Mutating a nanobody against a Stage 0 sporulation protein A homolog

The nanobody covers a mostly helical surface of its target, a Stage 0 sporulation protein A homolog from unclassified Lachnospiraceae. Nonpolar side chains lie there beside an arginine, an aspartate and a histidine, with loop residues nearby. Every structure here is predicted, and each binding outcome is computed from those structures, not measured.

Target: MSRTGKKVMVVDDMPTILEEAKTAIGDRYDFEGAESGGEAIEKARSMRPDIIFIDMHMPDMNGITCMQAIHRIPHMENVPILITMNDVSVITKARAYDHGAIDFLQKPFIMENMFRKIDMHLKLAEVGYLYR

Starting nanobody: QVQLQESGGGLVQAGGSLRLSCAASGRTFDLDVMGWFRQAPGKEREFVAAVFVITGRTYNADSVKGRFTISRDNAKNTVSLQMNSLKPEDTAVYYCAADTLGYFRGERFQYWGQGTQVTVSS

Co-folded model of the target and the binder:
Amino acid sequence: MSRTGKKVMVVDDMPTILEEAKTAIGDRYDFEGAESGGEAIEKARSMRPDIIFIDMHMPDMNGITCMQAIHRIPHMENVPILITMNDVSVITKARAYDHGAIDFLQKPFIMENMFRKIDMHLKLAEVGYLYR
Amino acid sequence: QVQLQESGGGLVQAGGSLRLSCAASGRTFDLDVMGWFRQAPGKEREFVAAVFVITGRTYNADSVKGRFTISRDNAKNTVSLQMNSLKPEDTAVYYCAADTLGYFRGERFQYWGQGTQVTVSS
């Protein structure tokens, strides 16, 4: 059982990235990995993670498509989802925002930045903040 | 399967204005973004401005904010770039570009025009 009882899902088709995130998270949060968009959607339906990080570029679907599918799952409409990508240029972020993204995490991960994002978005969800 | 045709480039004095236009034809129904990039001699291609098809929202690079305005005519699949207060450093080949959500490779858009030269003299 994690210290917080909050579930973090990381979606990335590279297993080494999932193992690094799992190790770094340790017992701070409950960790779940998914190696594809399809797997992420099925896991989100069953375990209902509190926050999700989704890689933009996966073989089966892009991260924005995956995010939109997860937000259509009953009771997951407002789960915070962050897009992870190598390039966070102004146009790349703007385009993702236009499709409903709320935040980003640049790869390669700096785990302290990931923890700050988790903490911020979980606190916003606790007070009922609705992203615009 | 999308063709992009630029027009409107040319020579202009510093402080002047130009309007670039780009017409998209072919299978345009999947486009989610259209925009402009530029490449000066000896430099890497850089983003200039974009308009998002669904929302009409626009985004400009910092270097052209307040001077360039992008707009789109949805009925004609045409995007325009109004360039005001031009400076010599705006001299470049300007490329129209368009992309789909299914492709989405950052600034590597799926479709590109052949480019139009803009030259700003001092």
């Amino acid at each position: 059982m994690s210290r917080t009882g909050k579930k973090v899902m990381v979606v990335d088709d590279m297993p080494t990235i999932l193992e690094e995130a799992k190790t770094a998270i340790g017992d701070r949060y409950d960790f779940e990995g998914a190696e594809s968009g399809g797997e992420a959607i099925e896991k989100a339906r069953s375990m209902r993670p509190d926050i999700i990080f989704i890689d933009m570029h996966m073989p089966d679907m892009n991260g924005i498509t995956c995010m939109q599918a997860i937000h259509r799952i009953p009771h997951m409409e407002n789960v915070p989802i962050l897009i992870t990508m190598n390039d966070v240029s102004v146009i790349t972020k703007a385009r993702a925002y236009d499709h409903g993204a709320i935040d980003f995490l640049q790869k390669p991960f700096i785990m302290e930045n990931m923890f700050r994002k988790i903490d911020m978005h979980l606190k916003l969800a606790e007070v009922g903040y609705l992203y615009r | 399967q999308v063709q992009l045709q630029e027009s409107g480039g040319g020579l202009v004095q510093a402080g002047g204005s130009l309007r670039l236009s780009c017409a998209a034809s072919g299978r345009t129904f999947d486009l989610d973004v259209m925009g402009w990039f530029r490449q000066a001699p000896g430099k890497e291609r850089e983003f200039v401005a974009a308009v998002f098809v669904i929302t009409g929202r626009t985004y400009n690079a910092d270097s052209v904010k307040g001077r360039f305005t992008i707009s789109r005519d949805n009925a004609k699949n045409t995007v325009s770039l109004q360039m005001n207060s031009l400076k010599p450093e705006d001299t470049a080949v300007y490329y129209c570009a368009a992309d789909t959500l299914g492709y989405f490779r950052g600034e590597r858009f799926q479709y590109w025009g052949q480019g139009t030269q803009v030259t700003v003299s001092s």

Numbering runs sequentially along each chain. At the start, binder D32 (CDR1) and D99 (CDR3) form salt bridges with target R95. Binder F52 (CDR2) lies against target I91, A94, R95 and D98, while framework F47 also meets I91. Each round mutates the incumbent, the best design so far. Mutated residues are always the binder's, and the partners they touch are the target's.

Round 1. In CDR2, R57 grazes target D98 and Y59 rests on A94. What does R57→K + Y59→D do?

Prediction: Computed binding goes down sharply, and no reliable pose emerges. A carboxylate may be unwelcome beside the nonpolar A94, though the lysine could also contribute.

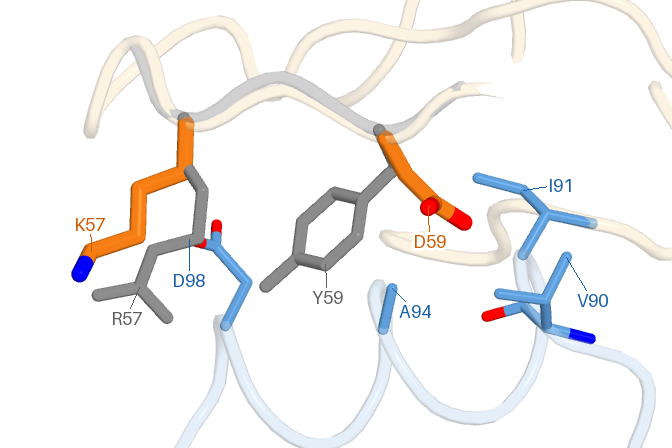
Y59→D and R57→K overlaid on the earlier pose near target V90, I91, A94 and D98, with old side chains gray, new ones orange and target residues blue. Only one of the repeated predictions is pictured each time, with dashes for its possible hydrogen bonds; a bond that most other predictions lack is treated as absent in the text.

Round 2. CDR3's F104 contacts target M56, I64, T92 and R95 and makes a backbone hydrogen bond to H57. How does Y59→L + F104→W fare?

Prediction: The modelled interaction gets stronger, making this the incumbent. L59 reaches V90 and I91 as well as A94. W104 gives up the H57 bond but adds A96 and H99. Both side chains appear to cover more of the target.

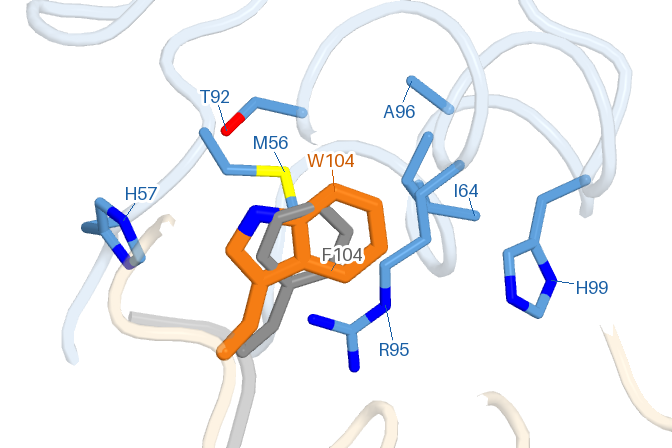
F104→W among target M56, H57, I64, T92, R95, A96 and H99.

Round 3. Besides pairing with target R95, D32 hydrogen-bonds to H99, while CDR3's E107 leans on I91. What follows from D32→Q + E107→V?

Prediction: The variant is expected to be a much weaker binder, with no dependable pose. Neutral glutamine cannot make the salt bridge, a plausible cause, although valine's share is unknown.

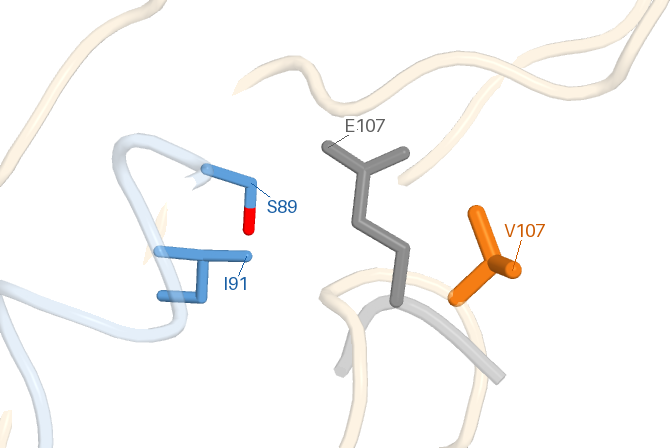
E107→V beside target S89 and I91.

Round 4. L59 spans target V90, I91 and A94, and binder D99 pairs with R95. What about L59→Y + D99→Q?

Prediction: The pair is predicted to weaken binding greatly. Y59 touches only A94, Q99 offers R95 a hydrogen bond instead of a salt bridge, and binder L101 leaves N62 and I64. Both charge pairing and nonpolar coverage probably suffer.

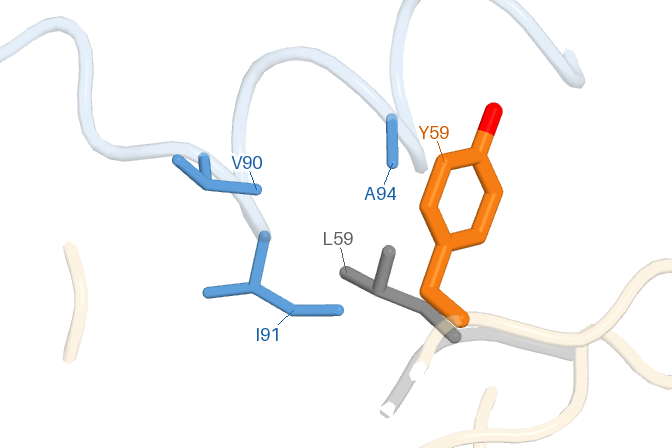
L59→Y near target V90, I91 and A94.

Round 5. CDR3's L101 touches target N62, I64 and H99, with a backbone hydrogen bond to N62, and D32 engages R95 and H99. Where does D32→G + L101→Y lead?

Prediction: Computed binding goes down steeply as the pose shifts. G32 merely brushes D98, and Y101 hardly reaches H99. Losing two anchors together may let the binder slide.

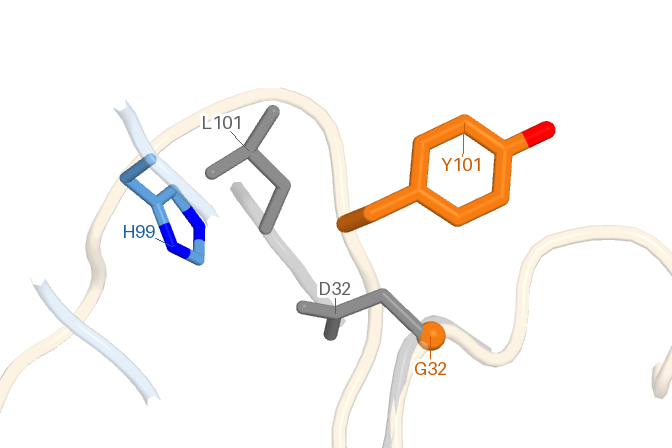
L101→Y and D32→G with target H99, the old binder overlaid on the new pose.

Round 6. CDR3's T100 makes a backbone hydrogen bond to target R95, and W104 fills the area around M56, I64 and H99. How does T100→D + W104→F compare?

Prediction: These mutations are expected to reduce affinity. D100 keeps the backbone bond. F104 regains the H57 bond but loses I64 and H99, and L101 packs less fully. The smaller ring may fill the site less well, though aspartate's effect is not separated.

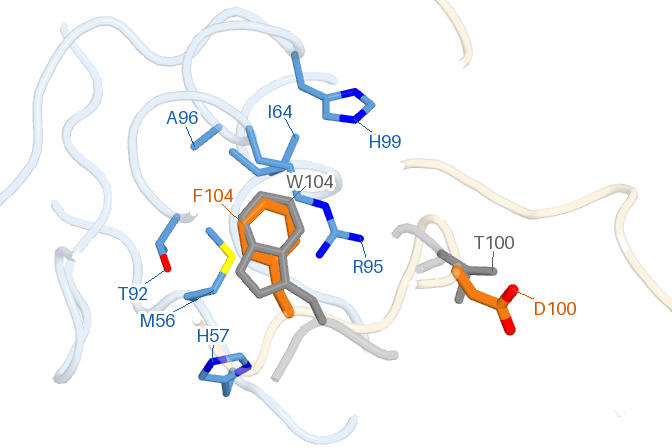
W104→F and T100→D around target M56, H57, I64, R95 and H99.

Round 7. In the incumbent, R57 forms a salt bridge with target D98, while L101 sits on N62, I64 and H99. What comes of R57→L + L101→Y?

Prediction: The modelled interaction gets far weaker. L57 trades the salt bridge for contact with A94. Y101 hydrogen-bonds to Q68 and keeps H99, but abandons N62 and I64. The new contacts seem poor compensation.

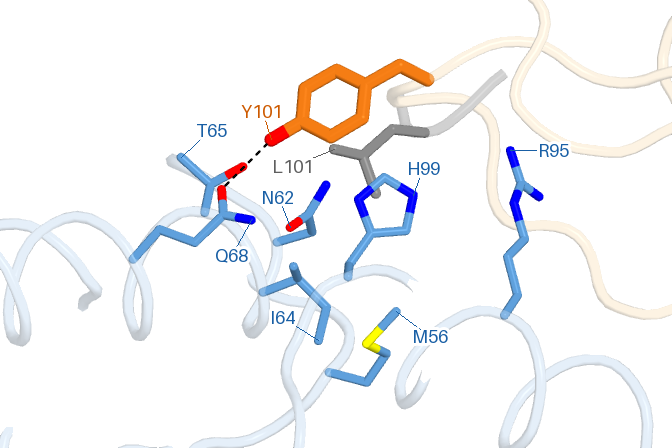
L101→Y near target N62, I64, Q68 and H99.

Round 8. L59 covers target V90, I91 and A94, and L101 covers N62, I64 and H99. What happens with L59→Y + L101→P?

Prediction: A much weaker binder is expected. Y59 again meets only A94, while P101 retains just the backbone bond to N62. Thinner packing at both sites is the likely explanation.

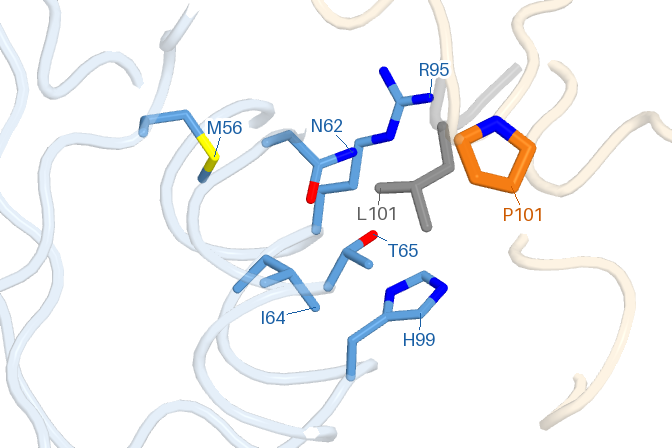
L101→P near target N62, I64 and H99.

Round 9. CDR2's T55 touches and hydrogen-bonds to target D98, and E107 lies on I91. What is the effect of T55→H + E107→L?

Prediction: The change is expected to enhance affinity and is carried forward. H55 bonds to both the side chain and backbone of D98, and neighboring binder I54 gains a backbone bond to D98 and contact with D98 and H99. L107 gives I91 a nonpolar partner. Either gain may outweigh the packing that L101 and W104 shed.

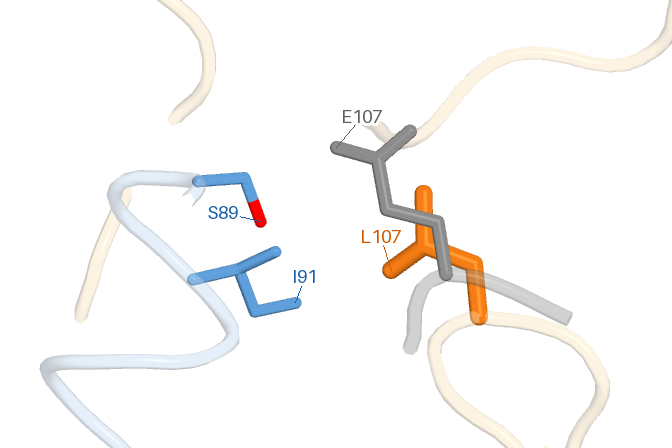
E107→L beside target S89 and I91.

Round 10. F52 rests on target I91, A94, R95 and D98, and L59 now touches V90 and I91. How does F52→Y + L59→S turn out?

Prediction: Computed binding goes down heavily, leaving no trustworthy pose. The added hydroxyl may crowd the interface, or serine may be too short to cover V90 and I91.

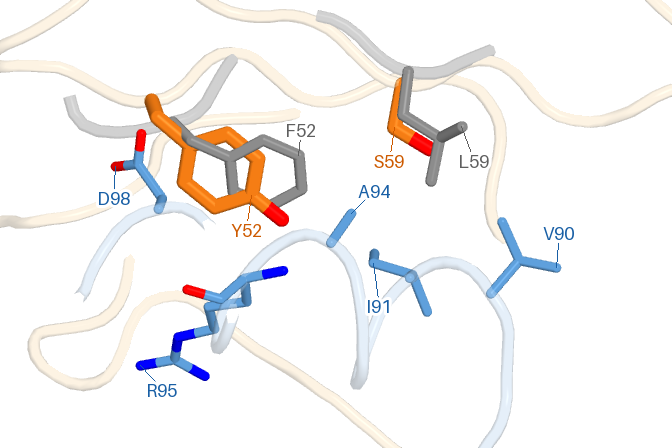
F52→Y and L59→S overlaid on the earlier pose near target V90, I91, A94, R95 and D98.

Round 11. With L59 on target V90 and I91 and binder D99 paired with R95, what does L59→G + D99→N bring?

Prediction: This is predicted to weaken binding severely, and the pose is uncertain. Glycine removes a packing side chain and asparagine removes a charge, so either could be responsible.

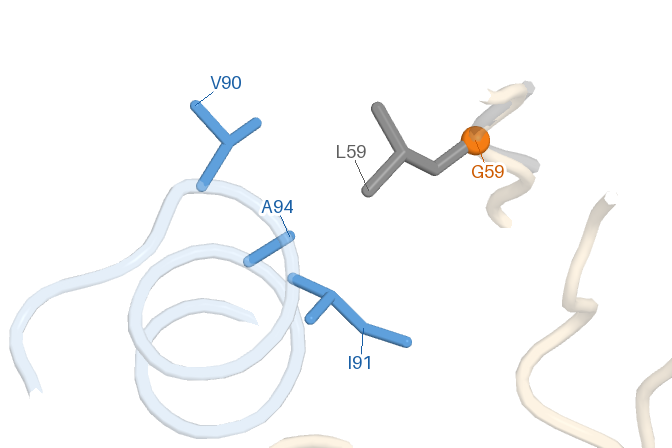
L59→G overlaid on the earlier pose near target V90, I91 and A94.

Round 12. H55 hydrogen-bonds to target D98, while L101 bonds to N62 and touches I64 and H99. What about H55→S + L101→P?

Prediction: The modelled interaction gets much weaker. S55 still bonds to D98, but no longer to its backbone. P101 keeps N62 and H99 but misses I64. These modest losses may only partly explain so large a drop.

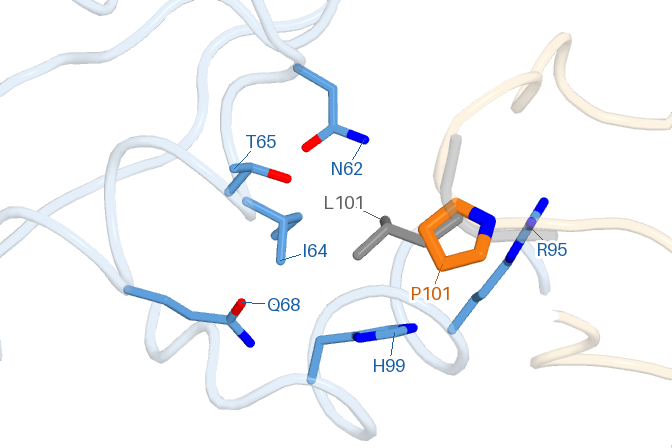
L101→P near target N62, I64, R95 and H99.

Round 13. Starting again from H55 on target D98 and L59 on V90 and I91, how does H55→R + L59→Q fare?

Prediction: Computed binding stays about level, and the incumbent remains. R55 preserves the bonds involving backbone atoms at D98, and Q59 still covers V90 and I91. Reach may matter more at position 59 than a purely nonpolar side chain.

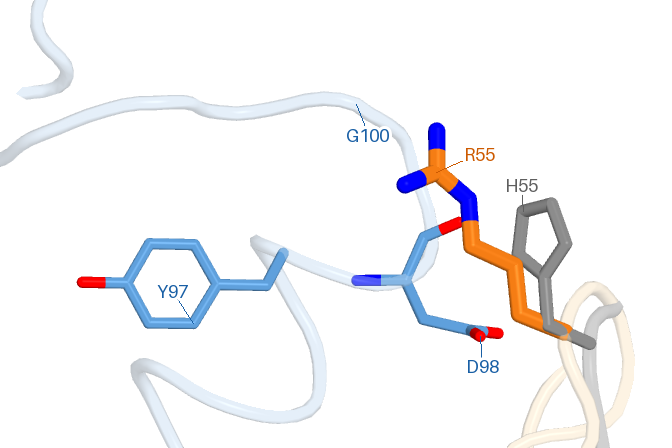
H55→R near target Y97, D98 and G100.

Round 14. Binder D99 pairs with target R95, and L101 engages N62, I64 and H99. What results from D99→E + L101→T?

Prediction: The pair is expected to reduce affinity greatly. E99 keeps the salt bridge, but T101 only skims R95, and binder I54 and H55 loosen their hold on D98. Retaining the charge is apparently not enough when its reach and the nearby leucine both change.

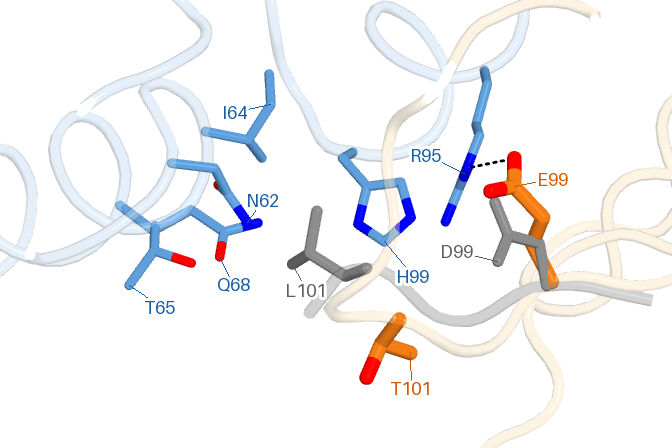
L101→T and D99→E near target N62, I64, R95 and H99.

Round 15. F52 and L107 both lie against target I91. What does F52→Y + L107→P do?

Prediction: Computed binding goes down a long way. Y52 swaps its packing against I91 for a hydrogen bond to that residue's backbone, and P107 makes no lasting contact. Uncovering the nonpolar I91 probably costs more than the bond returns.

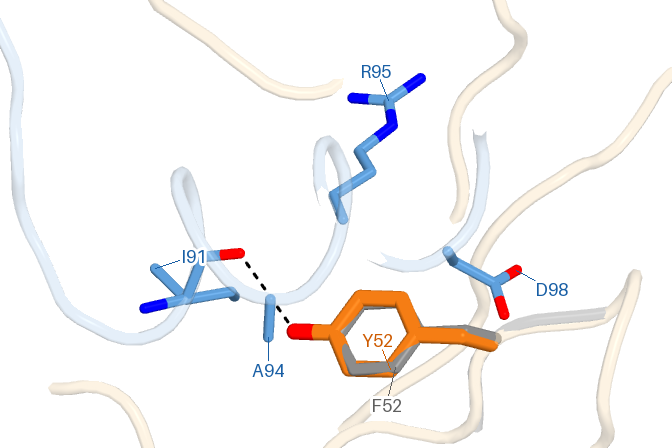
F52→Y among target I91, A94, R95 and D98.

Round 16. CDR1's V33 touches target R95, and L59 touches V90 and I91. How does V33→L + L59→Y compare?

Prediction: The variant is expected to be a far weaker binder. L33 stays on R95, Y59 exchanges V90 for A94, and binder I54 loses D98 and H99. The extra bulk may displace CDR2.

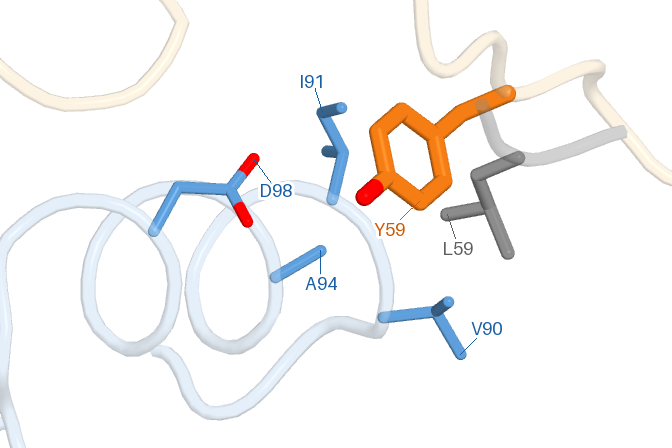
L59→Y near target V90, I91, A94 and D98.

Round 17. H55 bonds to target D98, and L107 sits on I91. What follows from H55→N + L107→I?

Prediction: These mutations are predicted to weaken binding markedly. N55 keeps only a side-chain bond to D98, binder I54 loses its backbone bond there, and I107 just grazes I91 and its neighbors. Branching near the backbone may keep isoleucine from settling as leucine does.

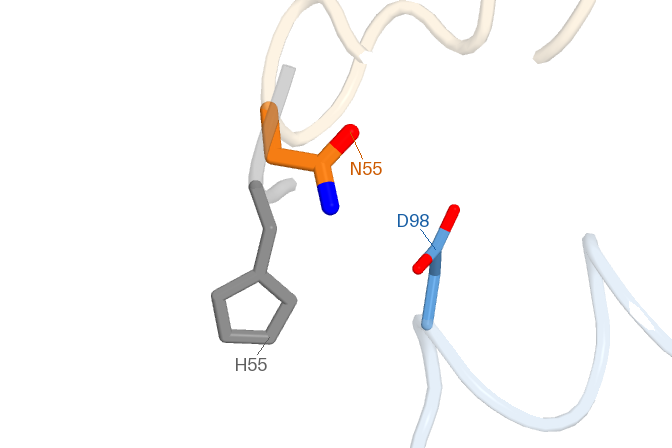
H55→N beside target D98.

The best design is the one from round 9, carrying T55→H + Y59→L + F104→W + E107→L. Its modelled interface is confident, and it is expected to be a much stronger binder than the start.

Final nanobody: QVQLQESGGGLVQAGGSLRLSCAASGRTFDLDVMGWFRQAPGKEREFVAAVFVIHGRTLNADSVKGRFTISRDNAKNTVSLQMNSLKPEDTAVYYCAADTLGYWRGLRFQYWGQGTQVTVSS

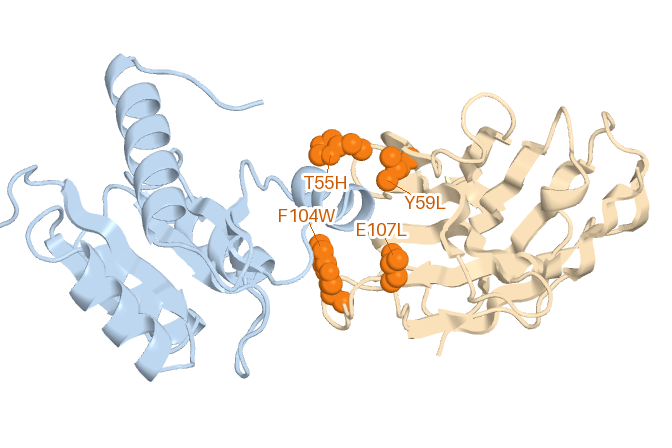
The final complex, with the target pale blue, the binder pale orange and side chains that differ from the start as orange spheres.

Because mutations came in pairs, individual preferences remain inferences. The predictions favor aspartates at binder positions 32 and 99 to pair with target R95. They favor covering target V90 and I91 with binder F52, L107 and leucine at 59, where glutamine also seems tolerated. Around target M56 and I64, they favor a large ring at binder 104 and leucine at 101, whose backbone bonds to N62. At target D98, they favor histidine or perhaps arginine at binder 55, bonding to the target's backbone, with I54 alongside.

The predictions argue against neutralizing either aspartate, replacing L101, putting tyrosine at 52 or a short side chain at 55, using tyrosine or a small residue at 59, and placing proline, valine or isoleucine at 107.